# Designing a minibinder against CheW

The target is the purine-binding chemotaxis protein CheW from Granulicella aggregans.

Target sequence: MPAEDPRAGKHLVFRLATEDFAIRVASVQEILGIMEITSVPQTVPSVKGVINLRGRVIPVIDLRLRLGFPAQAYSKQTCIVVIRTRFGDSDRFTGVIVDEVSEVVNIVAGDIQDTPDFGISTPSPYLLGMARTNDKVRILLDIEQVLRSHGPITGQP

Starting binder sequence: NPIFVIFLIILRLLFKFFGKGSPLYKKFLKKLKDLVKRYKDEDSGMTDEEFYKEQVEIEEEVLEASQ

All structures and effects on binding here are computed, not measured.

## Design 1

What does the binder mutation p.Lys16Gln do to complex formation?

Complex formation is predicted to be favoured. Gln16 keeps lysine's backbone hydrogen bond to target Arg132, adds hydrogen bonds to the target backbone at Asp135 and Val137, and rests against Val137. The amide's new bonds probably outweigh a lost contact between binder Lys20 and target Gln113. This becomes the parent sequence.

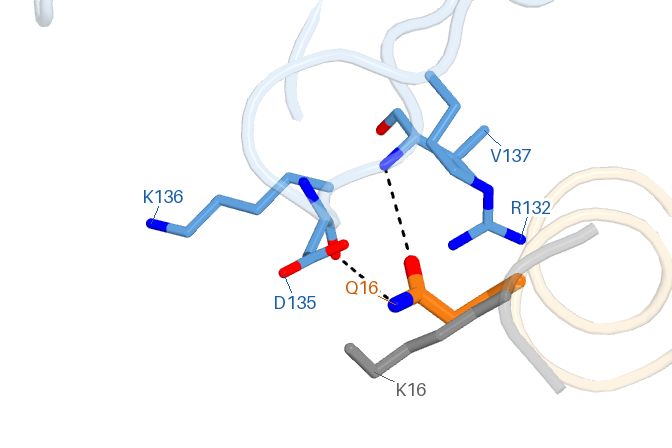
p.Lys16Gln (old side chain gray, new orange) with target Arg132, Asp135 and Val137 (blue). Only one of the repeated predictions is pictured each time, with dashes for its possible hydrogen bonds; some don't hold up in repeat predictions, and the text doesn't count them.

## Design 2

How would binding shift if the parent sequence took on p.Ile9Pro + p.Lys33Ile + p.Val36Ile?

It is predicted to weaken, so the parent stays. In the parent, Ile9 touches target Glu19, Lys33 touches target Phe118, and Val36 grazes target Ile120. The variant cannot be placed reliably. Proline may disrupt the first helix, but its effect is not isolated.

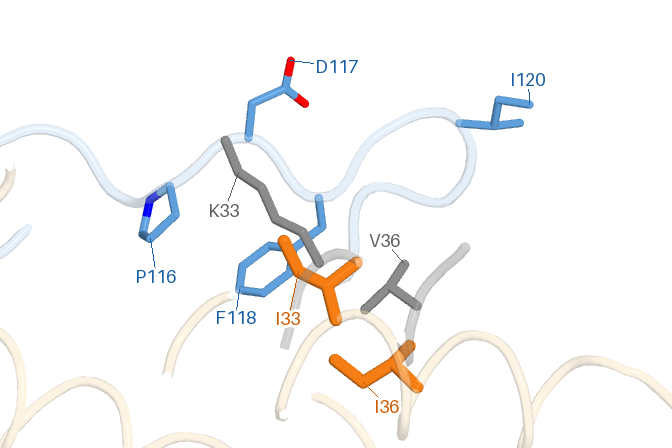
p.Lys33Ile + p.Val36Ile with target Phe118 and Ile120.

## Design 3

For binding, is p.Arg12Lys an upgrade or a downgrade?

A large predicted downgrade, which is discarded. Binder Arg12 forms a salt bridge with target Glu19 and lies against target Val137; with lysine, no dependable complex emerges. Both are positive, so arginine's reach and broad guanidinium group probably matter beyond charge.

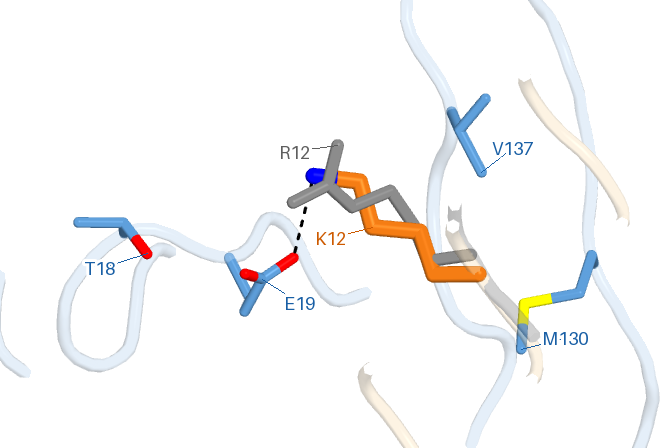
p.Arg12Lys with target Glu19 and Val137.

## Design 4

How does p.Asn1Ser affect complex formation?

The complex is predicted to be favoured, and Ser1 is kept. Asn1 only brushes target Leu67 and Gly68, whereas Ser1 makes a backbone-to-backbone hydrogen bond with Leu67. Binder Phe4 also gains contacts with target Leu67 and Tyr126, suggesting that the smaller residue lets this end settle closer.

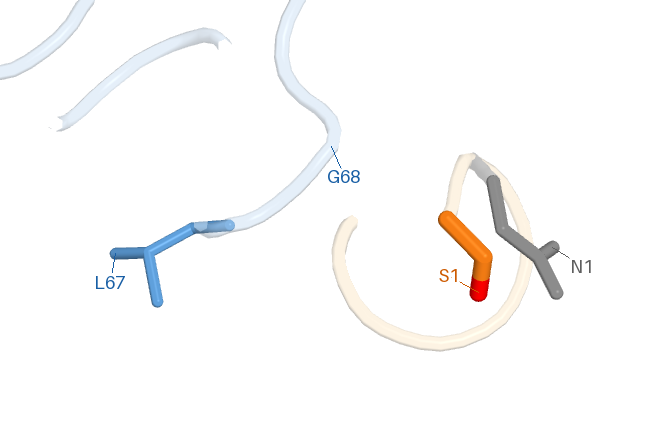
p.Asn1Ser with target Leu67 and Gly68.

## Design 5

How would binding respond to p.Leu8Ile + p.Leu32Ser + p.Lys40Gly?

It is expected to weaken, and the parent stands. Ile8 retains leucine's contacts with target Leu127 and Ile139 but loses Phe21. Ser32 gives up the packing on target Phe118, and binder position 40 has no stable contact either way. Lost hydrophobic packing is a plausible cause, though glycine could also loosen the second helix.

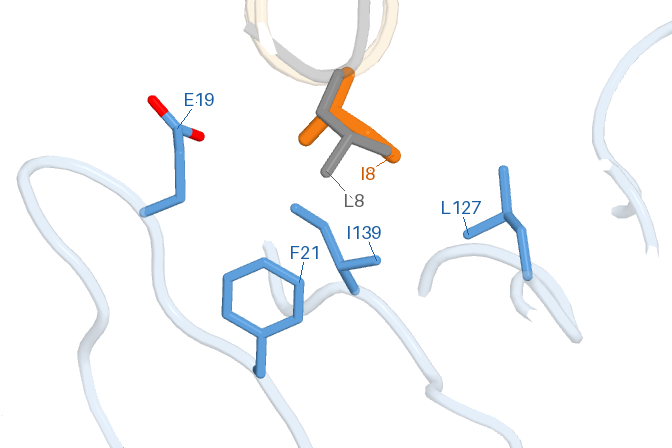
p.Leu8Ile with target Phe21, Leu127 and Ile139.

## Design 6

Is p.Ile9Val + p.Arg12Tyr + p.Lys20Arg a step up or down?

A long step down in predicted binding, so it is dropped. The parent's residues contact target Glu19, Val137 and Gln113, while the variant's placement is uncertain. Tyrosine cannot replace the salt bridge of binder Arg12, the likeliest explanation given design 3.

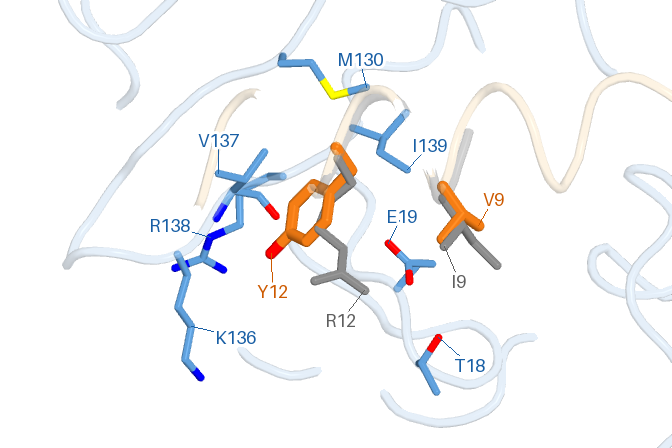
p.Ile9Val + p.Arg12Tyr, laid onto the parent's pose, with target Glu19 and Val137.

## Design 7

What is the effect of p.Ile9Arg on complex formation?

Formation is predicted to be disfavoured, and Ile9 stays. Like isoleucine, Arg9 leans on target Glu19, forming no salt bridge despite their opposite charges. Binder Ser1 loses its bond to target Leu67, but the local contacts do not explain the result.

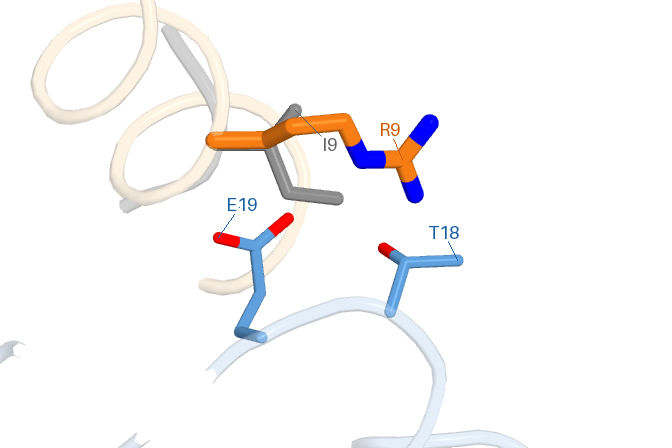
p.Ile9Arg with target Thr18 and Glu19.

## Design 8

How would binding shift with p.Phe4Tyr?

It is predicted to stay about the same, so the parent is retained. Tyr4 trades phenylalanine's contacts with target Leu67, Ser124 and Tyr126 for Pro123. Binder Pro2 gains target Gly68, while binder Ser1 and Leu11 lose target Leu67 and Met130, respectively. The rearrangement appears to bring no net benefit.

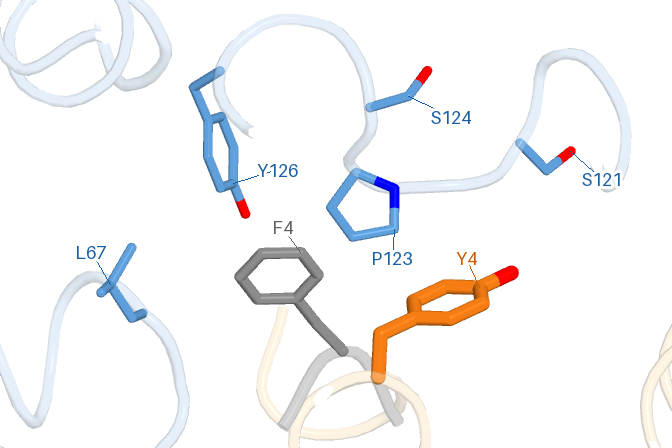
p.Phe4Tyr with target Leu67, Pro123 and Tyr126.

## Design 9

Does p.Leu11Arg + p.Lys20Arg + p.Lys33Leu upgrade or downgrade binding?

The prediction is a steep downgrade, and none is kept. In the parent, Leu11 sits against target Thr115, Pro116 and Met130, and Lys20 meets target Gln113. Binder Lys33 bonds to the backbone of target Asp117 and touches Phe118. The variant has no trustworthy bound structure; placing a charge in Leu11's largely nonpolar surroundings is one possible cause.

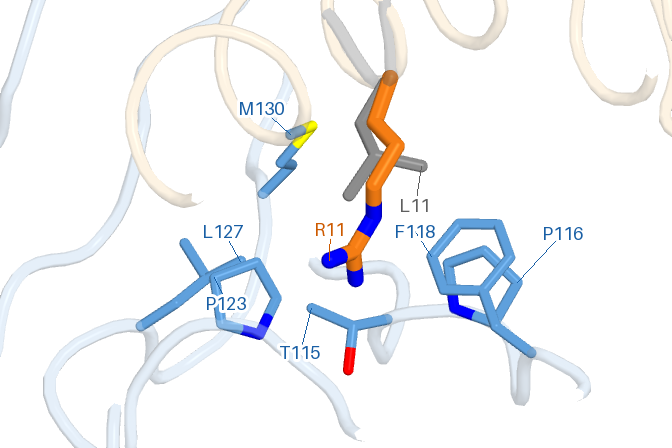
p.Leu11Arg with target Thr115, Pro116 and Met130.

## Design 10

What does p.Phe4Ile mean for complex formation?

It is predicted to leave formation essentially unaffected, and Phe4 stays. Ile4 loses target Leu67 and only skims Ser124 and Tyr126. Binder Leu8 loses target Phe21, but binder Lys40 gains a hydrogen bond to the backbone of target Phe118, which may compensate.

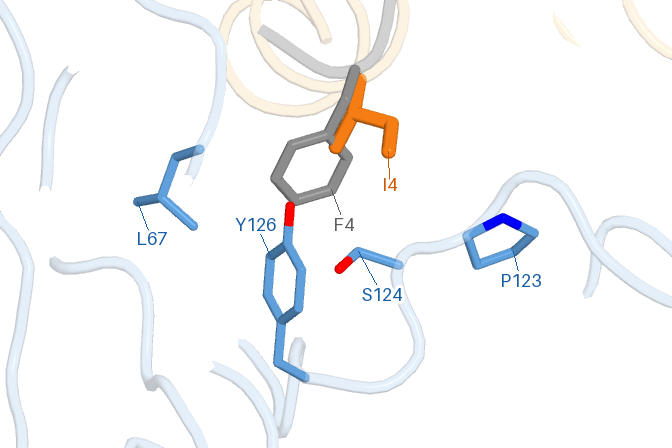
p.Phe4Ile with target Leu67, Ser124 and Tyr126.

## Design 11

How would binding change under p.Phe4Tyr + p.Val5Ala + p.Lys40Tyr?

It is predicted to strengthen, and all three enter the parent sequence. Tyr4 keeps target Leu67 and Tyr126 and swaps Ser124 for Pro123. Ala5 retains valine's contacts with target Gly68 and Phe69 and bonds backbone to backbone with Leu67, as binder Ser1 lets go. Where Lys40 has no lasting contact, Tyr40 rests on target Ser121 and hydrogen-bonds to its backbone.

Binder Ile9 and Arg12 also gain target Phe69 and Ile139, respectively. Since Tyr4 alone is neutral, the benefit probably comes from the other mutations or the combination.

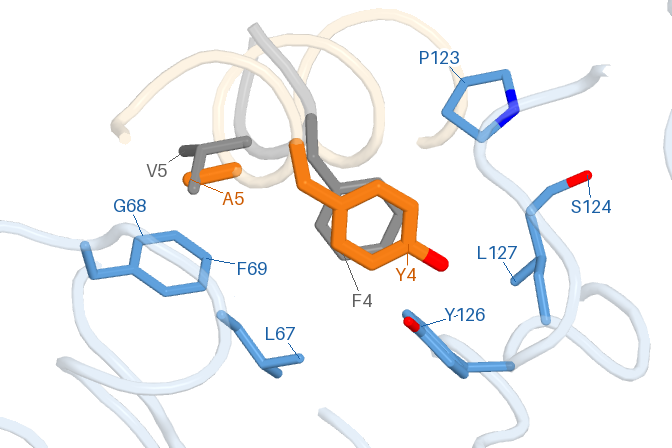
p.Phe4Tyr + p.Val5Ala with target Leu67, Gly68, Phe69 and Tyr126.

## Design 12

Is p.Ile9Arg + p.Phe15Tyr + p.Lys37Glu an upgrade or a downgrade?

A predicted downgrade, leaving the parent unchanged. Arg9 now forms a salt bridge with target Glu19 but loses Phe69. Tyr15 keeps phenylalanine's contacts and adds a hydrogen bond to the backbone of target Asp114, while binder position 37 stays unengaged. Binder Leu11 gains target Pro116, and binder Leu8 loses target Ile139. The new polar bonds may not repay the cost of shedding water.

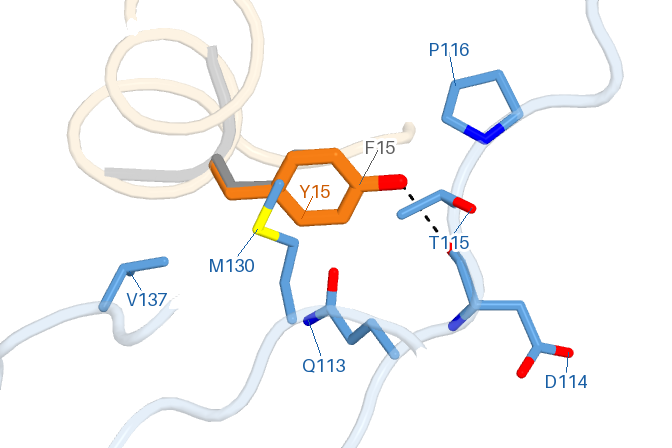
p.Phe15Tyr with target Gln113, Asp114 and Met130.

## Design 13

How does complex formation fare with p.Gln16Arg?

It is predicted to be strongly disfavoured, so Gln16 stays. Glutamine bonds to the target backbone at Asp135 and Val137, whereas the arginine variant finds no convincing placement. As lysine also trails glutamine, this site seems to prefer a neutral amide to a long cation.

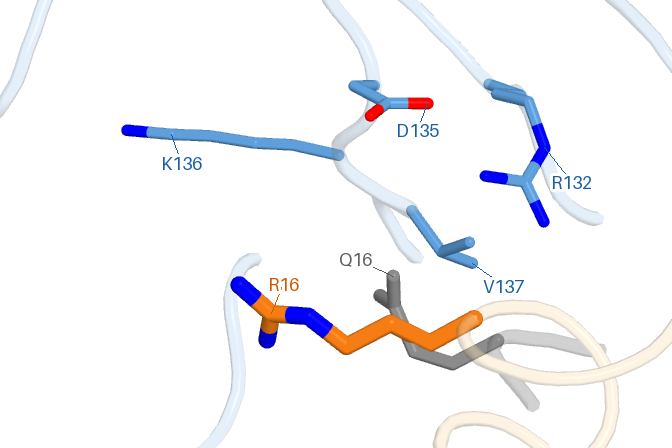
p.Gln16Arg with target Arg132, Asp135 and Val137.

## Design 14

Which way would p.Pro2His + p.Ile3Leu + p.Lys20Val move binding?

It is expected to strengthen, and this becomes the parent sequence. Pro2 hardly reaches target Gly68, whereas His2 lies against target Pro70. Leu3 meets target Thr154, where Ile3 has no steady partner. Val20 exchanges lysine's hydrogen bond to the backbone of target Asp114 for packing on Gln113. Binder Tyr40 gains target Thr122, though binder Leu8 loses target Ile139. Extra packing around the rim may explain the shared gain.

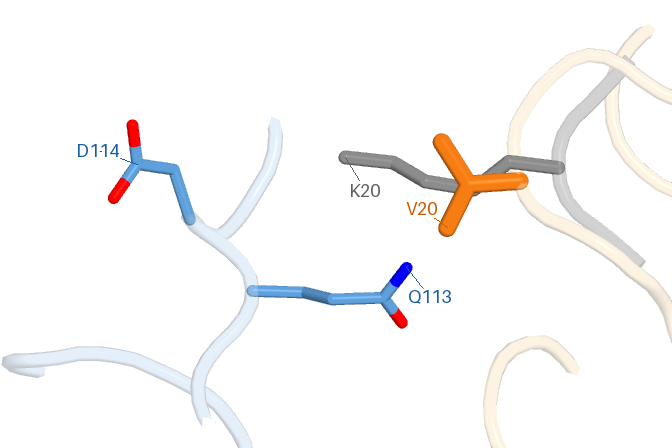
p.Lys20Val with target Gln113 and Asp114.

## Design 15

For binding, is p.Ser1Gly + p.Leu11Glu + p.Val36Tyr a gain or a loss?

A large predicted loss, so it is set aside. In the parent, Ser1 is marginal, Leu11 contacts target Pro116, Phe118 and Met130, and Val36 contacts target Phe118 and Thr122. The variant's position is unresolved. A buried charge at binder position 11 would echo design 9, though bulky Tyr36 might also crowd the interface.

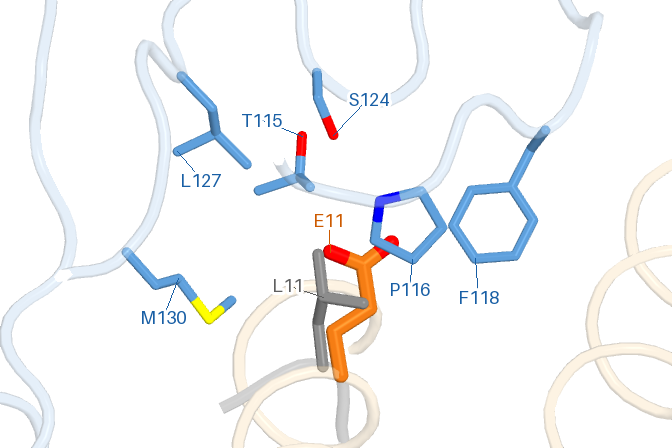
p.Leu11Glu with target Pro116, Phe118 and Met130.

## Design 16

What happens to complex formation with p.Leu3Ala + p.Gln16Glu + p.Leu32Phe?

It is predicted to be heavily disfavoured, and the parent stands. Ala3 loses target Thr154, while Phe32 keeps target Phe118. Glu16 retains only its backbone bond to target Arg132, probably because a carboxylate cannot donate hydrogen bonds as an amide does. Binder Tyr4 and Tyr40 lose target Tyr126 and Thr122, respectively, although binder Leu8 gains target Phe69 and Ile139. Glu16 is a likely contributor but is not tested alone.

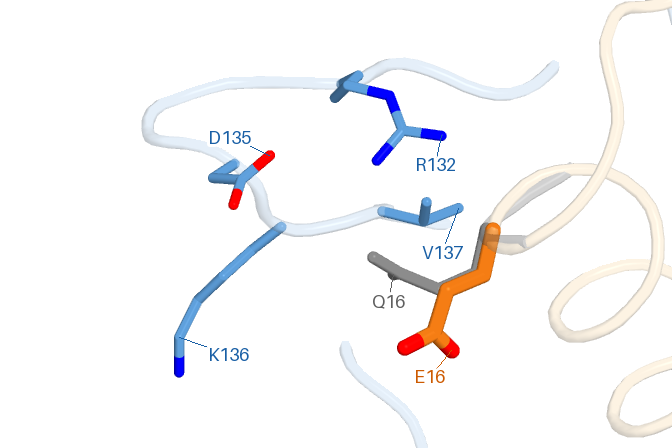
p.Gln16Glu with target Arg132, Asp135 and Val137.

## What CheW wants from a binder

Design 14 is the best overall, with predicted binding far better than at the start. It carries p.Asn1Ser + p.Pro2His + p.Ile3Leu + p.Phe4Tyr + p.Val5Ala + p.Lys16Gln + p.Lys20Val + p.Lys40Tyr.

Final sequence: SHLYAIFLIILRLLFQFFGVGSPLYKKFLKKLKDLVKRYYDEDSGMTDEEFYKEQVEIEEEVLEASQ

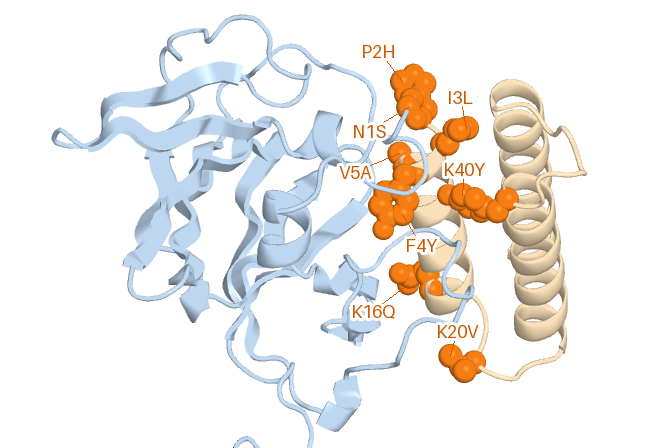
The final complex, with the target pale blue, the binder pale orange and the mutated side chains as orange spheres.

The predictions favour two polar anchors on the binder's first helix: Arg12, paired with target Glu19, and Gln16, bonded to the target backbone at Asp135 and Val137. Beside them, they favour hydrophobic Leu8, Leu11 and Phe15 over target Phe21, Leu127, Pro116 and Met130, with binder Leu32, Lys33 and Val36 around target Phe118. At the edges, they favour small Ser1 and Ala5, aromatic Tyr40, and packing from His2, Leu3 and Val20. Apart from Ser1, these core and edge preferences rest on combined mutations. Binder position 4 tolerates phenylalanine, tyrosine or isoleucine.

The predictions argue against replacing Arg12, even with lysine, against charge at position 16 and probably 11, and against arginine at position 9.